# Two Helices on a Replication Protein: A Study in Side-Chain Recognition

The target is a bacterial replication protein, possibly one domain of it. The surface covered here is a patchwork. One target helix offers Gly94, Ser95 and Tyr98, and another offers Arg134, Leu137, Val138, Met141 and Ile142. Between them lie strand residues Asn15, Leu17 and His60, bordered by loops that carry charge at Glu53, Lys56, Glu87 and Lys107.

Target sequence: MENNKRVDTRSKTWNILVYPESALTNWKQKLVEEGIFFVCSPLHDKDHLETGELVKPHWHVLLCFTSNKTYQQALEVSQMINGTIPERAKSTGGSIRYMIHIDSPDKYQYKKSDIEVYGNIDIEQYFRISSTDRYELVREMITFI

The binder is a 63-residue minibinder, and two of its helices meet this surface.

Starting binder sequence: SKKERREEIIEELEKIKEELEKQLKIAEDANENGDERIEAIIDALYFAIFIVKFEIIIAKANS

In silico complex, binder last:
């Protein structure tokens, strides 16, 4: 019965944050050399808290593995580059759209063209405006606040 | 003070996360039949919770 409680939490995609102040030097090249595909946001260096404070610069990084990986496997990759604890990406499109704040109109709007893609990853599908009530619902949930 | 406002924002985000997690549990419990509409709500909730988690981390790192 305990084995039936183990829901497969493996995923091909994992979200991390990378901070320039603590990241491994040439961390993007390190991932490339390790054969790891990823999508990297523009550097978020223009975000502000509601206090008016500038948010500490950071990248949103989506690790994109060729096979399902466990949390520990994703963590090892993040630790290699001094990234944060990974979160399984339940919504790959949502993760990528958040990289530029497209669904958060009250935040600084980064350019889609500044997203960096390392590997054979098609991100264009996640920006087609004709999709969908899904992202509108997310915005409504967040803006309740 | 700015520190006090930042702590208020973090506390507010934590409450939001808890409410979203509650809503996720409700949606998952209601999804016995694999309804496409409920699945879309579950996906949206996971994404919203993910966003809030990172917003909390970012706010805390700004100390």
């Amino acid at each position: 019965m305990e084995n039936n409680k183990r829901v497969d939490t493996r995923s091909k995609t994992w979200n991390i944050l990378v901070y320039p102040e603590s990241a491994l030097t040439n961390w993007k090249q390190k991932l490339v050399e390790e054969g790891i595909f990823f999508v990297c946001s523009p550097l978020h260096d223009k975000d502000h808290l509601e206090t008016g404070e500038l948010v500490k610069p950071h990248w949103h990084v989506l690790l994109c593995f060729t096979s399902n990986k466990t949390y520990q496997q994703a963590l090892e990759v993040s630790q290699m580059i001094n990234g944060t604890i990974p979160e399984r990406a339940k919504s790959t499109g949502g993760s990528i759209r958040y990289m530029i704040h497209i669904d958060s109109p009250d935040k600084y709007q980064y350019k889609k063209s500044d997203i960096e893609v390392y590997g054979n990853i098609d991100i264009e599908q996640y920006f087609r405006i004709s999709s969908t009530d899904r992202y509108e619902l997310v915005r409504e949930m967040i803006t309740f606040i | 003070s700015k520190k006090e406002r930042r702590e208020e924002i973090i506390e507010e985000l934590e409450k939001i996360k808890e409410e979203l997690e509650k809503q996720l549990k409700i949606a998952e419990d209601a999804n016995e039949n694999g309804d496409e509409r409920i699945e879309a709500i579950i996906d949206a909730l996971y994404f919203a919770i993910f966003i809030v988690k990172f917003e909390i981390i970012i706010a805390k790192a700004n100390s």

Helix 1 of the binder lies along the target's Glu50 to Glu53 loop, where binder Arg6 forms a salt bridge with target Glu53. Helix 2 supplies most of the interface. Its Phe47, Phe50, Ile51, Phe54 and Ile58 pack across the middle, Lys53 pairs with target Glu87, and Glu55 pairs with target Lys107. Nothing here was measured in a laboratory: the structures and the effects on binding are all computed by a model.

## 1. Phe47 to Ser with Phe50 to Leu

This double mutant in helix 2 is predicted to bind better than the starting design, and both mutations are carried forward. Phe47 packs on target Gly94, Tyr98 and Val138; Ser47 instead hydrogen-bonds to target Ser91. Leu50 keeps the packing of Phe50 on Asn15 and Ser95. Nearby, binder Phe54 gives up Ile16 and Glu87 and gains His60 and Tyr98. A smaller, polar residue at 47 probably suits the polar Ser91, though the pair cannot be separated.

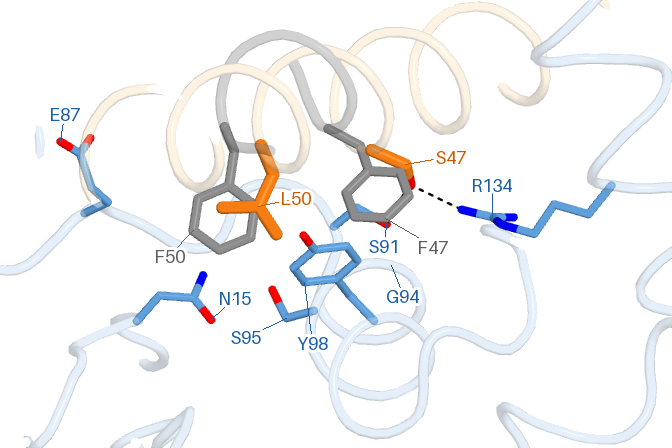
Phe47 to Ser and Phe50 to Leu, with the old side chains in gray, the new ones in orange and target residues including Asn15, Ser91, Ser95 and Tyr98 in blue. These views use one predicted model apiece and draw its polar contacts as dashes; the discussion ignores those that don't recur across predictions.

## 2. Arg6 to Ala with Ile41 to Val

The pair ranks far worse than the running best, which stays as it is. Arg6, in helix 1, holds a salt bridge with target Glu53, while Ile41, in helix 2, only grazes target Met141. The model gives no reliable pose for the mutant, so its new contacts are unknown. Alanine carries no charge to answer Glu53, which may account for part of the loss.

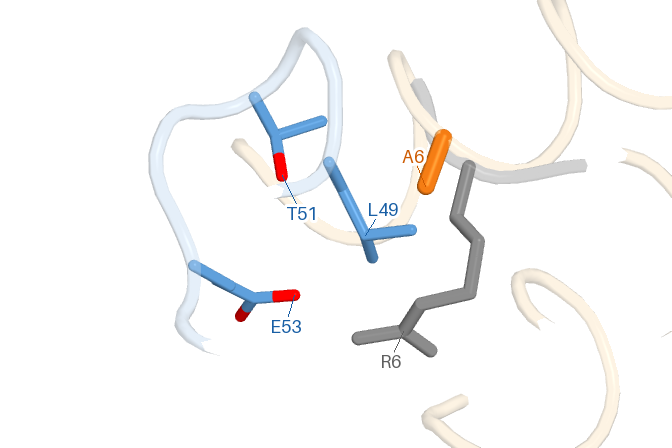
Arg6 to Ala, shown with target Leu49, Thr51 and Glu53.

## 3. Lys2 to Gln with Phe54 to Leu

For this mutant the predicted loss is large, and neither mutation is kept. Lys2, near the start of helix 1, packs on target Glu53. Phe54, in helix 2, packs on target Asn15, Leu17, His60 and Tyr98. Leucine is greasy but smaller and not aromatic, so it may fill this site less well; glutamine also removes a positive charge near Glu53. The mutant's pose is too uncertain to say which matters more.

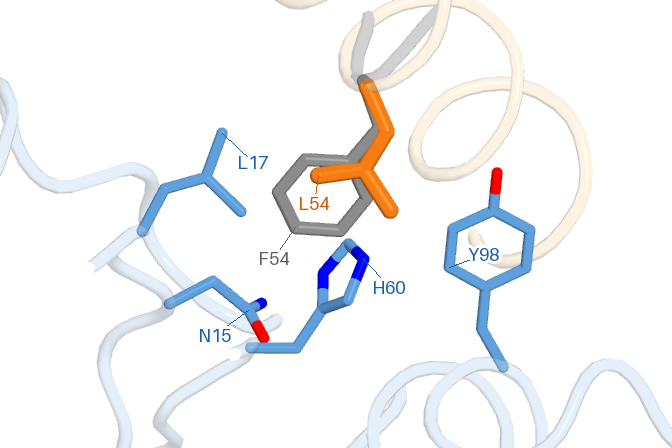
Phe54 to Leu, the mutant laid onto the earlier design's pose, with target Asn15, Leu17, His60 and Tyr98.

## 4. Ile16 to Met with Leu50 to Gln

Here the predicted effect is negative, and the running best is unchanged. Ile16, in helix 1, packs on target Ile145 at the edge of the interface; Leu50, in helix 2, packs on target Asn15 and Ser95. Glutamine swaps a greasy side chain for a polar one, a possible cost, but with no dependable pose the two mutations cannot be told apart.

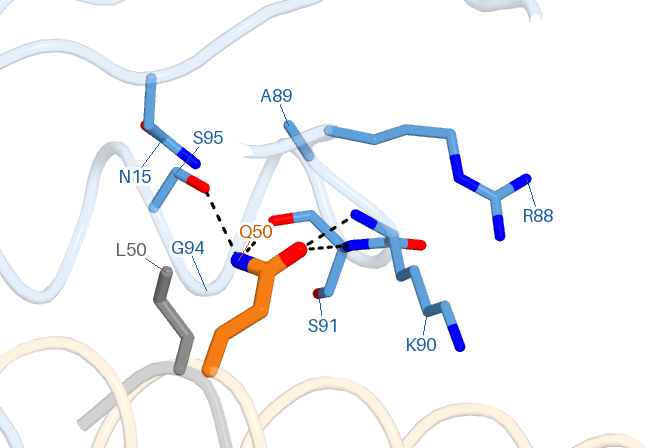
Leu50 to Gln, shown with target residues including Asn15, Ser91, Gly94 and Ser95.

## 5. Leu50 to Ser with Ile58 to Asn

Together these helix 2 mutations rank far worse, and both are dropped. Leu50 packs on target Asn15 and Ser95, and Ile58 packs on target Val55 and His58. Each change replaces a greasy side chain with a polar one, and serine is also much smaller than leucine. Lost packing at two places is a plausible reason, though the model offers no trustworthy picture of what replaces it.

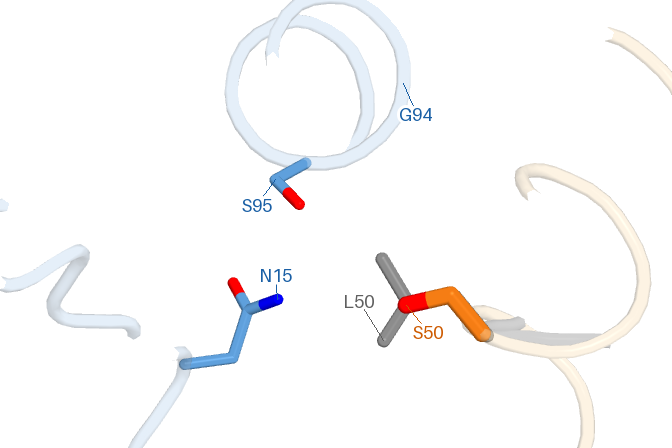
Leu50 to Ser, the mutant laid onto the earlier design's pose, with target Asn15, Gly94 and Ser95.

## 6. Arg6 to Tyr with Leu50 to Met

This mutant is predicted to bind worse than the running best, which is retained. Tyr6 cannot supply the positive charge with which Arg6 meets target Glu53, and that is a likely contributor. Met50 replaces a leucine that packs on target Asn15 and Ser95, and it stays greasy. The new contacts are unresolved, so the share of each mutation remains open.

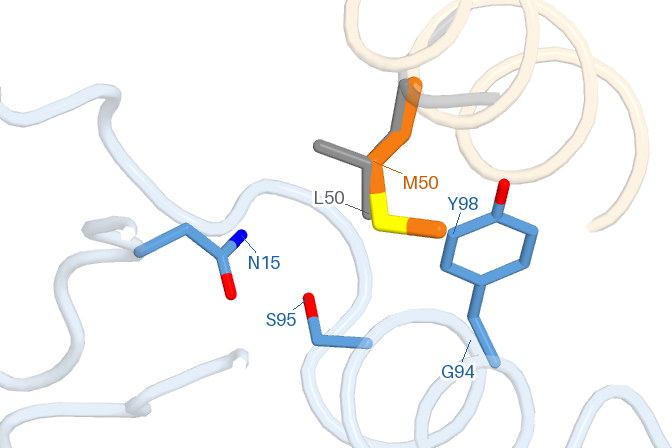
Leu50 to Met, shown with target Asn15, Gly94, Ser95 and Tyr98.

## 7. Ala44 to Lys

This single mutation in helix 2 brings a predicted loss, so alanine stays. Ala44 packs on target Leu137 and Met141, both greasy. Lysine is long and charged, and probably fits poorly against them. Because nothing else changes, the loss belongs to this position, even though the mutant's own contacts are not confidently placed.

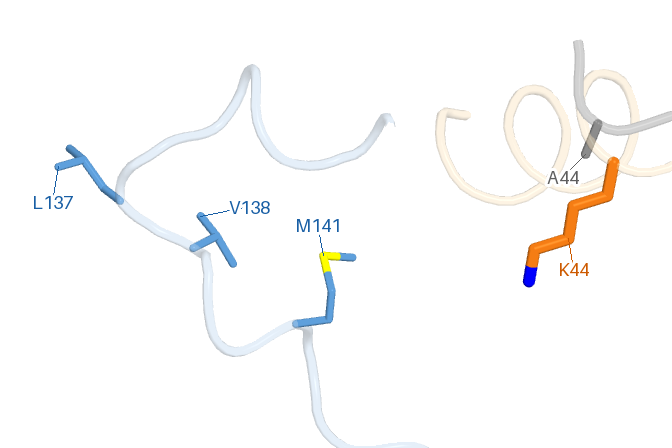
Ala44 to Lys, shown with target Leu137, Val138 and Met141.

## 8. Arg37 to Lys with Ala44 to Glu

The double mutant ranks worse, and the running best stands. Residue 37 has no steady target contact before or after. Glu44 still packs on target Met141, trades Leu137 for Val138 and forms a salt bridge with target Arg134. However, binder Asp43 loses its own salt bridge with Arg134, and binder Ile16 loses target Ile145, while Ile41 gains Met141. The new charge pair may therefore largely replace an old one.

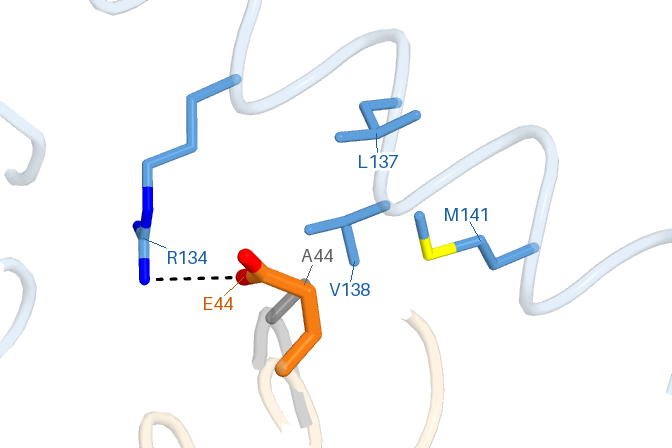
Ala44 to Glu, shown with target Arg134, Leu137, Val138 and Met141.

## 9. Glu19 to Tyr with Ala44 to His

Again measured against the same running best, this pair is predicted to bind worse and is set aside. Glu19, in helix 1, has no steady target contact, whereas Ala44 packs on target Leu137 and Met141. Histidine is far bulkier than alanine, and crowding is a reasonable inference. The model does not settle on a pose, and Tyr19 may also play a part.

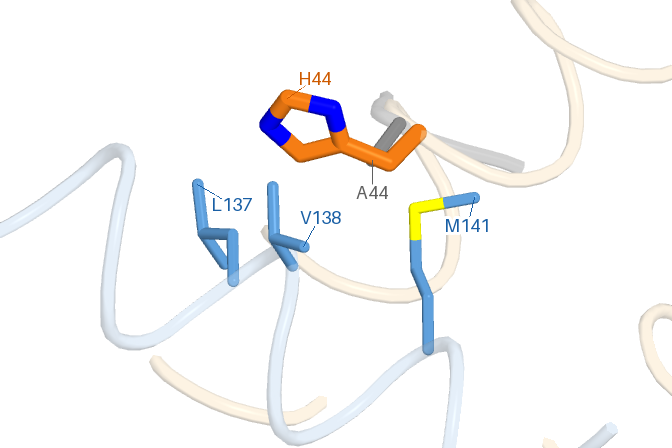
Ala44 to His, shown with target Leu137, Val138 and Met141.

## 10. Leu45 to Met

The predicted effect is close to nil, and leucine is kept. Position 45, in helix 2, packs on target Met141 with either side chain. Both are greasy and similar in size, which fits the lack of change.

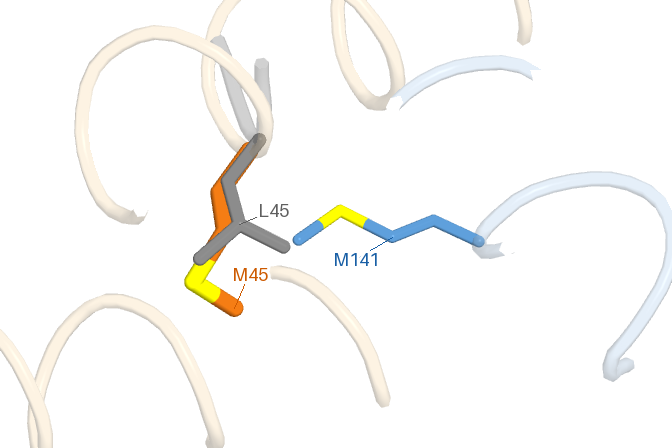
Leu45 to Met, shown with target Met141.

## 11. Phe54 to Arg with Ala59 to Met

A large predicted loss follows from this pair in helix 2, and the running best does not change. Phe54 packs on target Asn15, Leu17, His60 and Tyr98; Ala59 only brushes target Leu49. Arginine puts a charge where an aromatic ring meets partly greasy surroundings, a probable source of trouble. No clear pose emerges, so a cost from Met59 cannot be excluded.

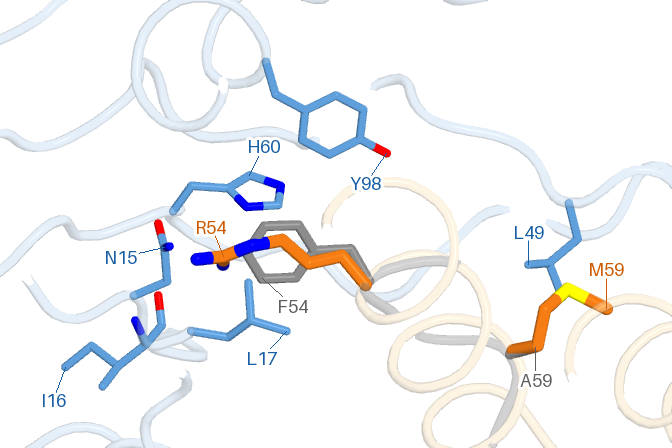
Phe54 to Arg and Ala59 to Met, the mutant laid onto the earlier design's pose, with target residues including Asn15, Leu17, Leu49, His60 and Tyr98.

## 12. Ile58 to Leu

With this one mutation the binder ranks better, and Leu58 joins the running best. Residue 58, toward the end of helix 2, packs on target Val55 and His58 both before and after. The backbone hydrogen bond from binder Ala61 to target Lys56 is lost. The two side chains are equally greasy and equal in size, so the contacts do not explain the gain.

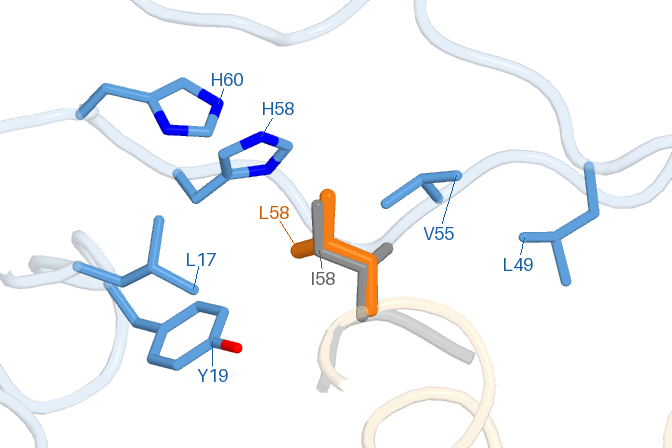
Ile58 to Leu, shown with target residues including Leu17, Val55, His58 and His60.

## 13. Ser47 to Ala with Leu50 to Phe

Compared with the running best, this mutant is predicted to bind far worse, and Ser47 and Leu50 remain. Ser47 now hydrogen-bonds to target Arg134, and Leu50 packs on target Ser95. Alanine cannot make that side-chain hydrogen bond, a likely part of the cost. Phe50 restores the bulkier starting residue, but without a reliable pose its effect stays unclear.

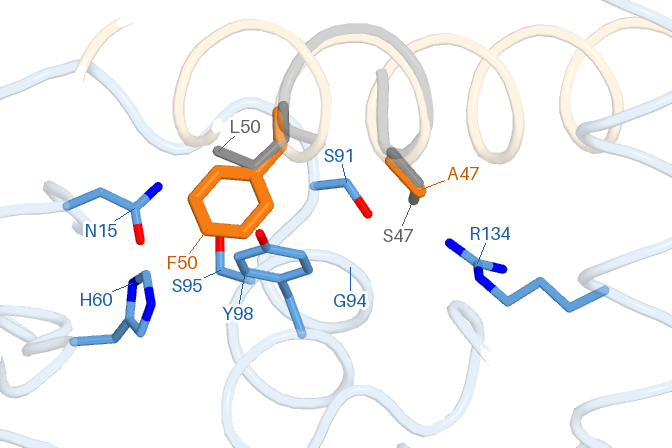
Ser47 to Ala and Leu50 to Phe, the mutant laid onto the earlier design's pose, with target residues including Ser91, Ser95, Tyr98 and Arg134.

## 14. Ala40 to Arg with Ile57 to Val

The model ranks this pair far worse, and neither mutation is adopted. Both residues lie in helix 2 but do little at the interface: Ala40 has no steady target contact, and Ile57 only skims target Leu17 and Tyr19. Such slight contacts do not explain so large a loss, and the mutant's pose is too unsure to help.

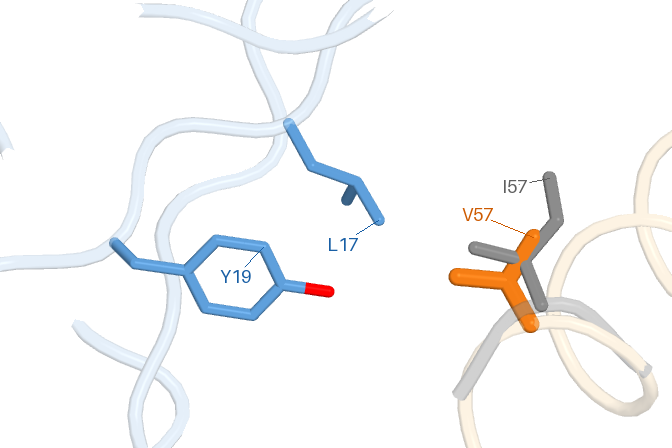
Ile57 to Val, the mutant laid onto the earlier design's pose, with target Leu17 and Tyr19.

## 15. Tyr46 to Asn with Lys53 to Leu

This pair in helix 2 yields a predicted gain, and both mutations enter the running best. Asn46 packs on target Lys90, as Tyr46 does. Lys53 forms a salt bridge with target Glu87; Leu53 gives that up and packs on the same residue. Losing a charge pair would not be expected to help, so the contacts leave the improvement unexplained.

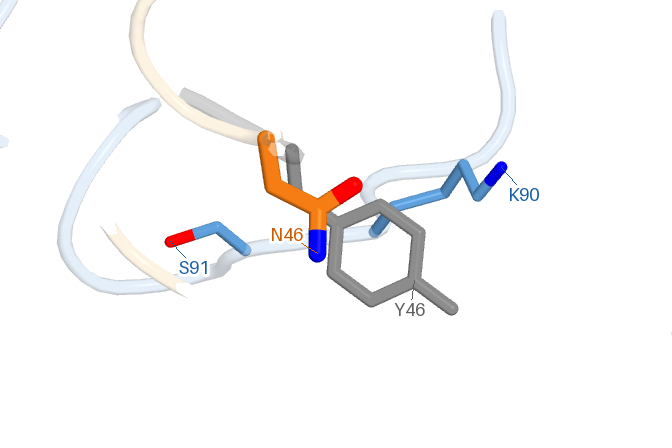
Tyr46 to Asn, shown with target Lys90 and Ser91.

## 16. Ala40 to Asn with Leu50 to His

The predicted effect is positive, and both mutations are carried forward. Ala40 hardly meets target Leu137, whereas Asn40 hydrogen-bonds to target Arg134. Leu50 packs on target Ser95; His50 packs on Asn15, Ser95 and Tyr98. Binder Phe54 also gains target Glu87, while Ser47 loses its hydrogen bond to Arg134. The wider contacts at 40 and 50 plausibly help, but their shares are unknown.

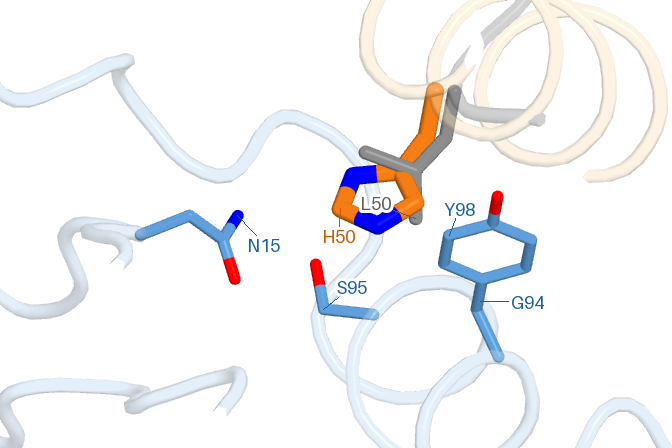
Leu50 to His, shown with target Asn15, Gly94, Ser95 and Tyr98.

## 17. Leu58 to Glu

On its own, this mutation leaves the predicted ranking about the same, and Leu58 is kept. Glu58 still packs on target Val55 and His58 but loses Leu17. It gains hydrogen bonds to target His60 and Tyr98, yet sits near the like charge of target Asp47. Elsewhere, binder Ser47 regains target Arg134 and Ala48 loses Met141. Gains and costs may simply balance.

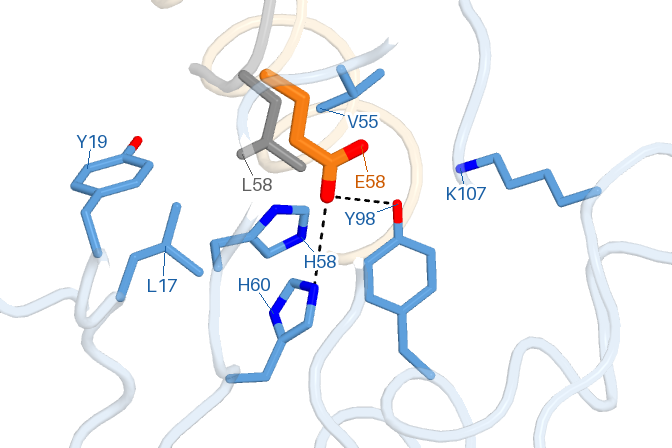
Leu58 to Glu, shown with target residues including Leu17, Val55, His58, His60 and Tyr98.

## 18. Arg6 to Lys with Ala61 to Tyr

No clear change is predicted, so the running best stands. Lys6 keeps both the packing on target Leu49 and the salt bridge with target Glu53, as its matching positive charge allows. Ala61, near the end of helix 2, barely reaches target Tyr19 and Lys56; Tyr61 packs on both and on Glu21, to which it also hydrogen-bonds. Binder Asn62 gains a hydrogen bond to Glu53, and Lys2 loses its packing there. The added contacts bring no predicted advantage.

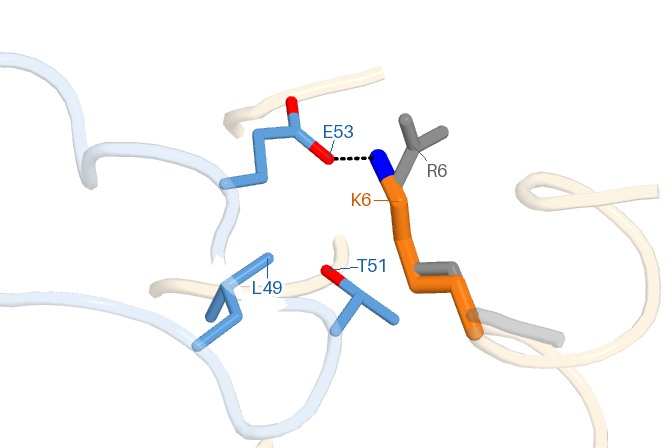
Arg6 to Lys, shown with target Leu49, Thr51 and Glu53.

## 19. Asp43 to Glu with Ala61 to Met

The pair ranks level with the running best and is not taken up. Asp43, in helix 2, hydrogen-bonds to target Ser91 and both packs on and forms a salt bridge with target Arg134. Glu43 keeps the hydrogen bond and the packing, adds a hydrogen bond to target Tyr135, and loses the salt bridge. Met61 packs on target Tyr19 and Thr84, with a backbone hydrogen bond to Lys56. Contacts won and lost may offset each other.

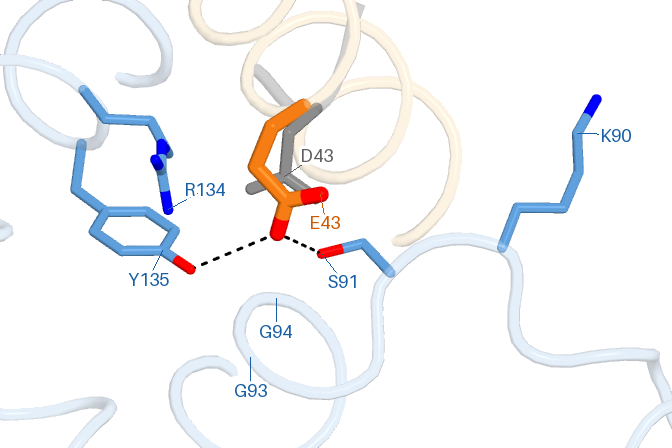
Asp43 to Glu, shown with target residues including Ser91, Arg134 and Tyr135.

## The best design and what this target wants

The overall best is the mutant reached with Asn40 and His50, which also carries Asn46, Ser47, Leu53 and Leu58. It is predicted to bind far better than the starting design.

Final binder sequence: SKKERREEIIEELEKIKEELEKQLKIAEDANENGDERIENIIDALNSAIHIVLFEIILAKANS

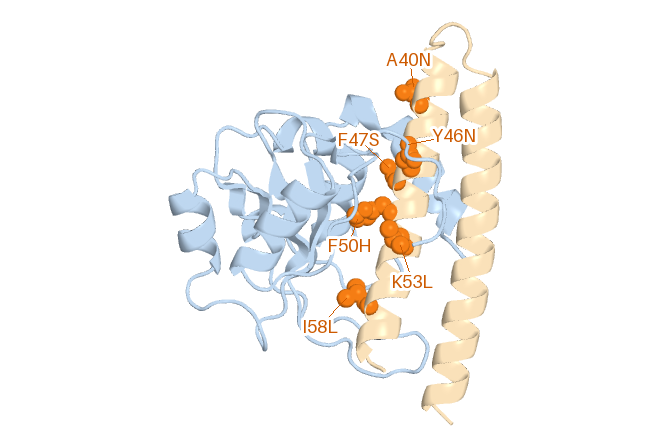
The whole final complex, with the target in pale blue, the binder in pale orange and the side chains that differ from the start as orange spheres.

The predictions favor a binder whose second helix carries most of the interface. At its center, Phe54 meets target Asn15, Leu17, His60, Glu87 and Tyr98. An aromatic side chain looks preferred there: leucine and arginine both come with large predicted losses, though each has a partner mutation. Position 44 favors small alanine against target Leu137 and Met141. Lysine alone is predicted to cost binding, and glutamate and histidine, each in a pair, point the same way; bulk is best avoided here, even when it brings a salt bridge.

Position 50 is selective in a way no single property explains. Leucine and histidine appear in improved pairs, while glutamine, serine, methionine and a return to phenylalanine appear in worse ones. At 47, serine can reach target Ser91 or Arg134, and the predictions favor keeping that small polar group. Asn40 and Asp43 offer further polar contacts with Arg134. Position 58 prefers leucine to isoleucine but tolerates glutamate, so it need not be greasy; asparagine is doubtful, having been seen only in a poor pair.

On the first helix, position 6 favors a positive charge facing target Glu53. Lysine serves about as well as arginine, while alanine and tyrosine both accompany losses. By contrast, the salt bridge from position 53 to target Glu87 seems dispensable, since leucine there belongs to an improved pair. At 61, larger side chains add contacts without a predicted benefit. The broader lesson is to match size and charge at each site rather than to count contacts.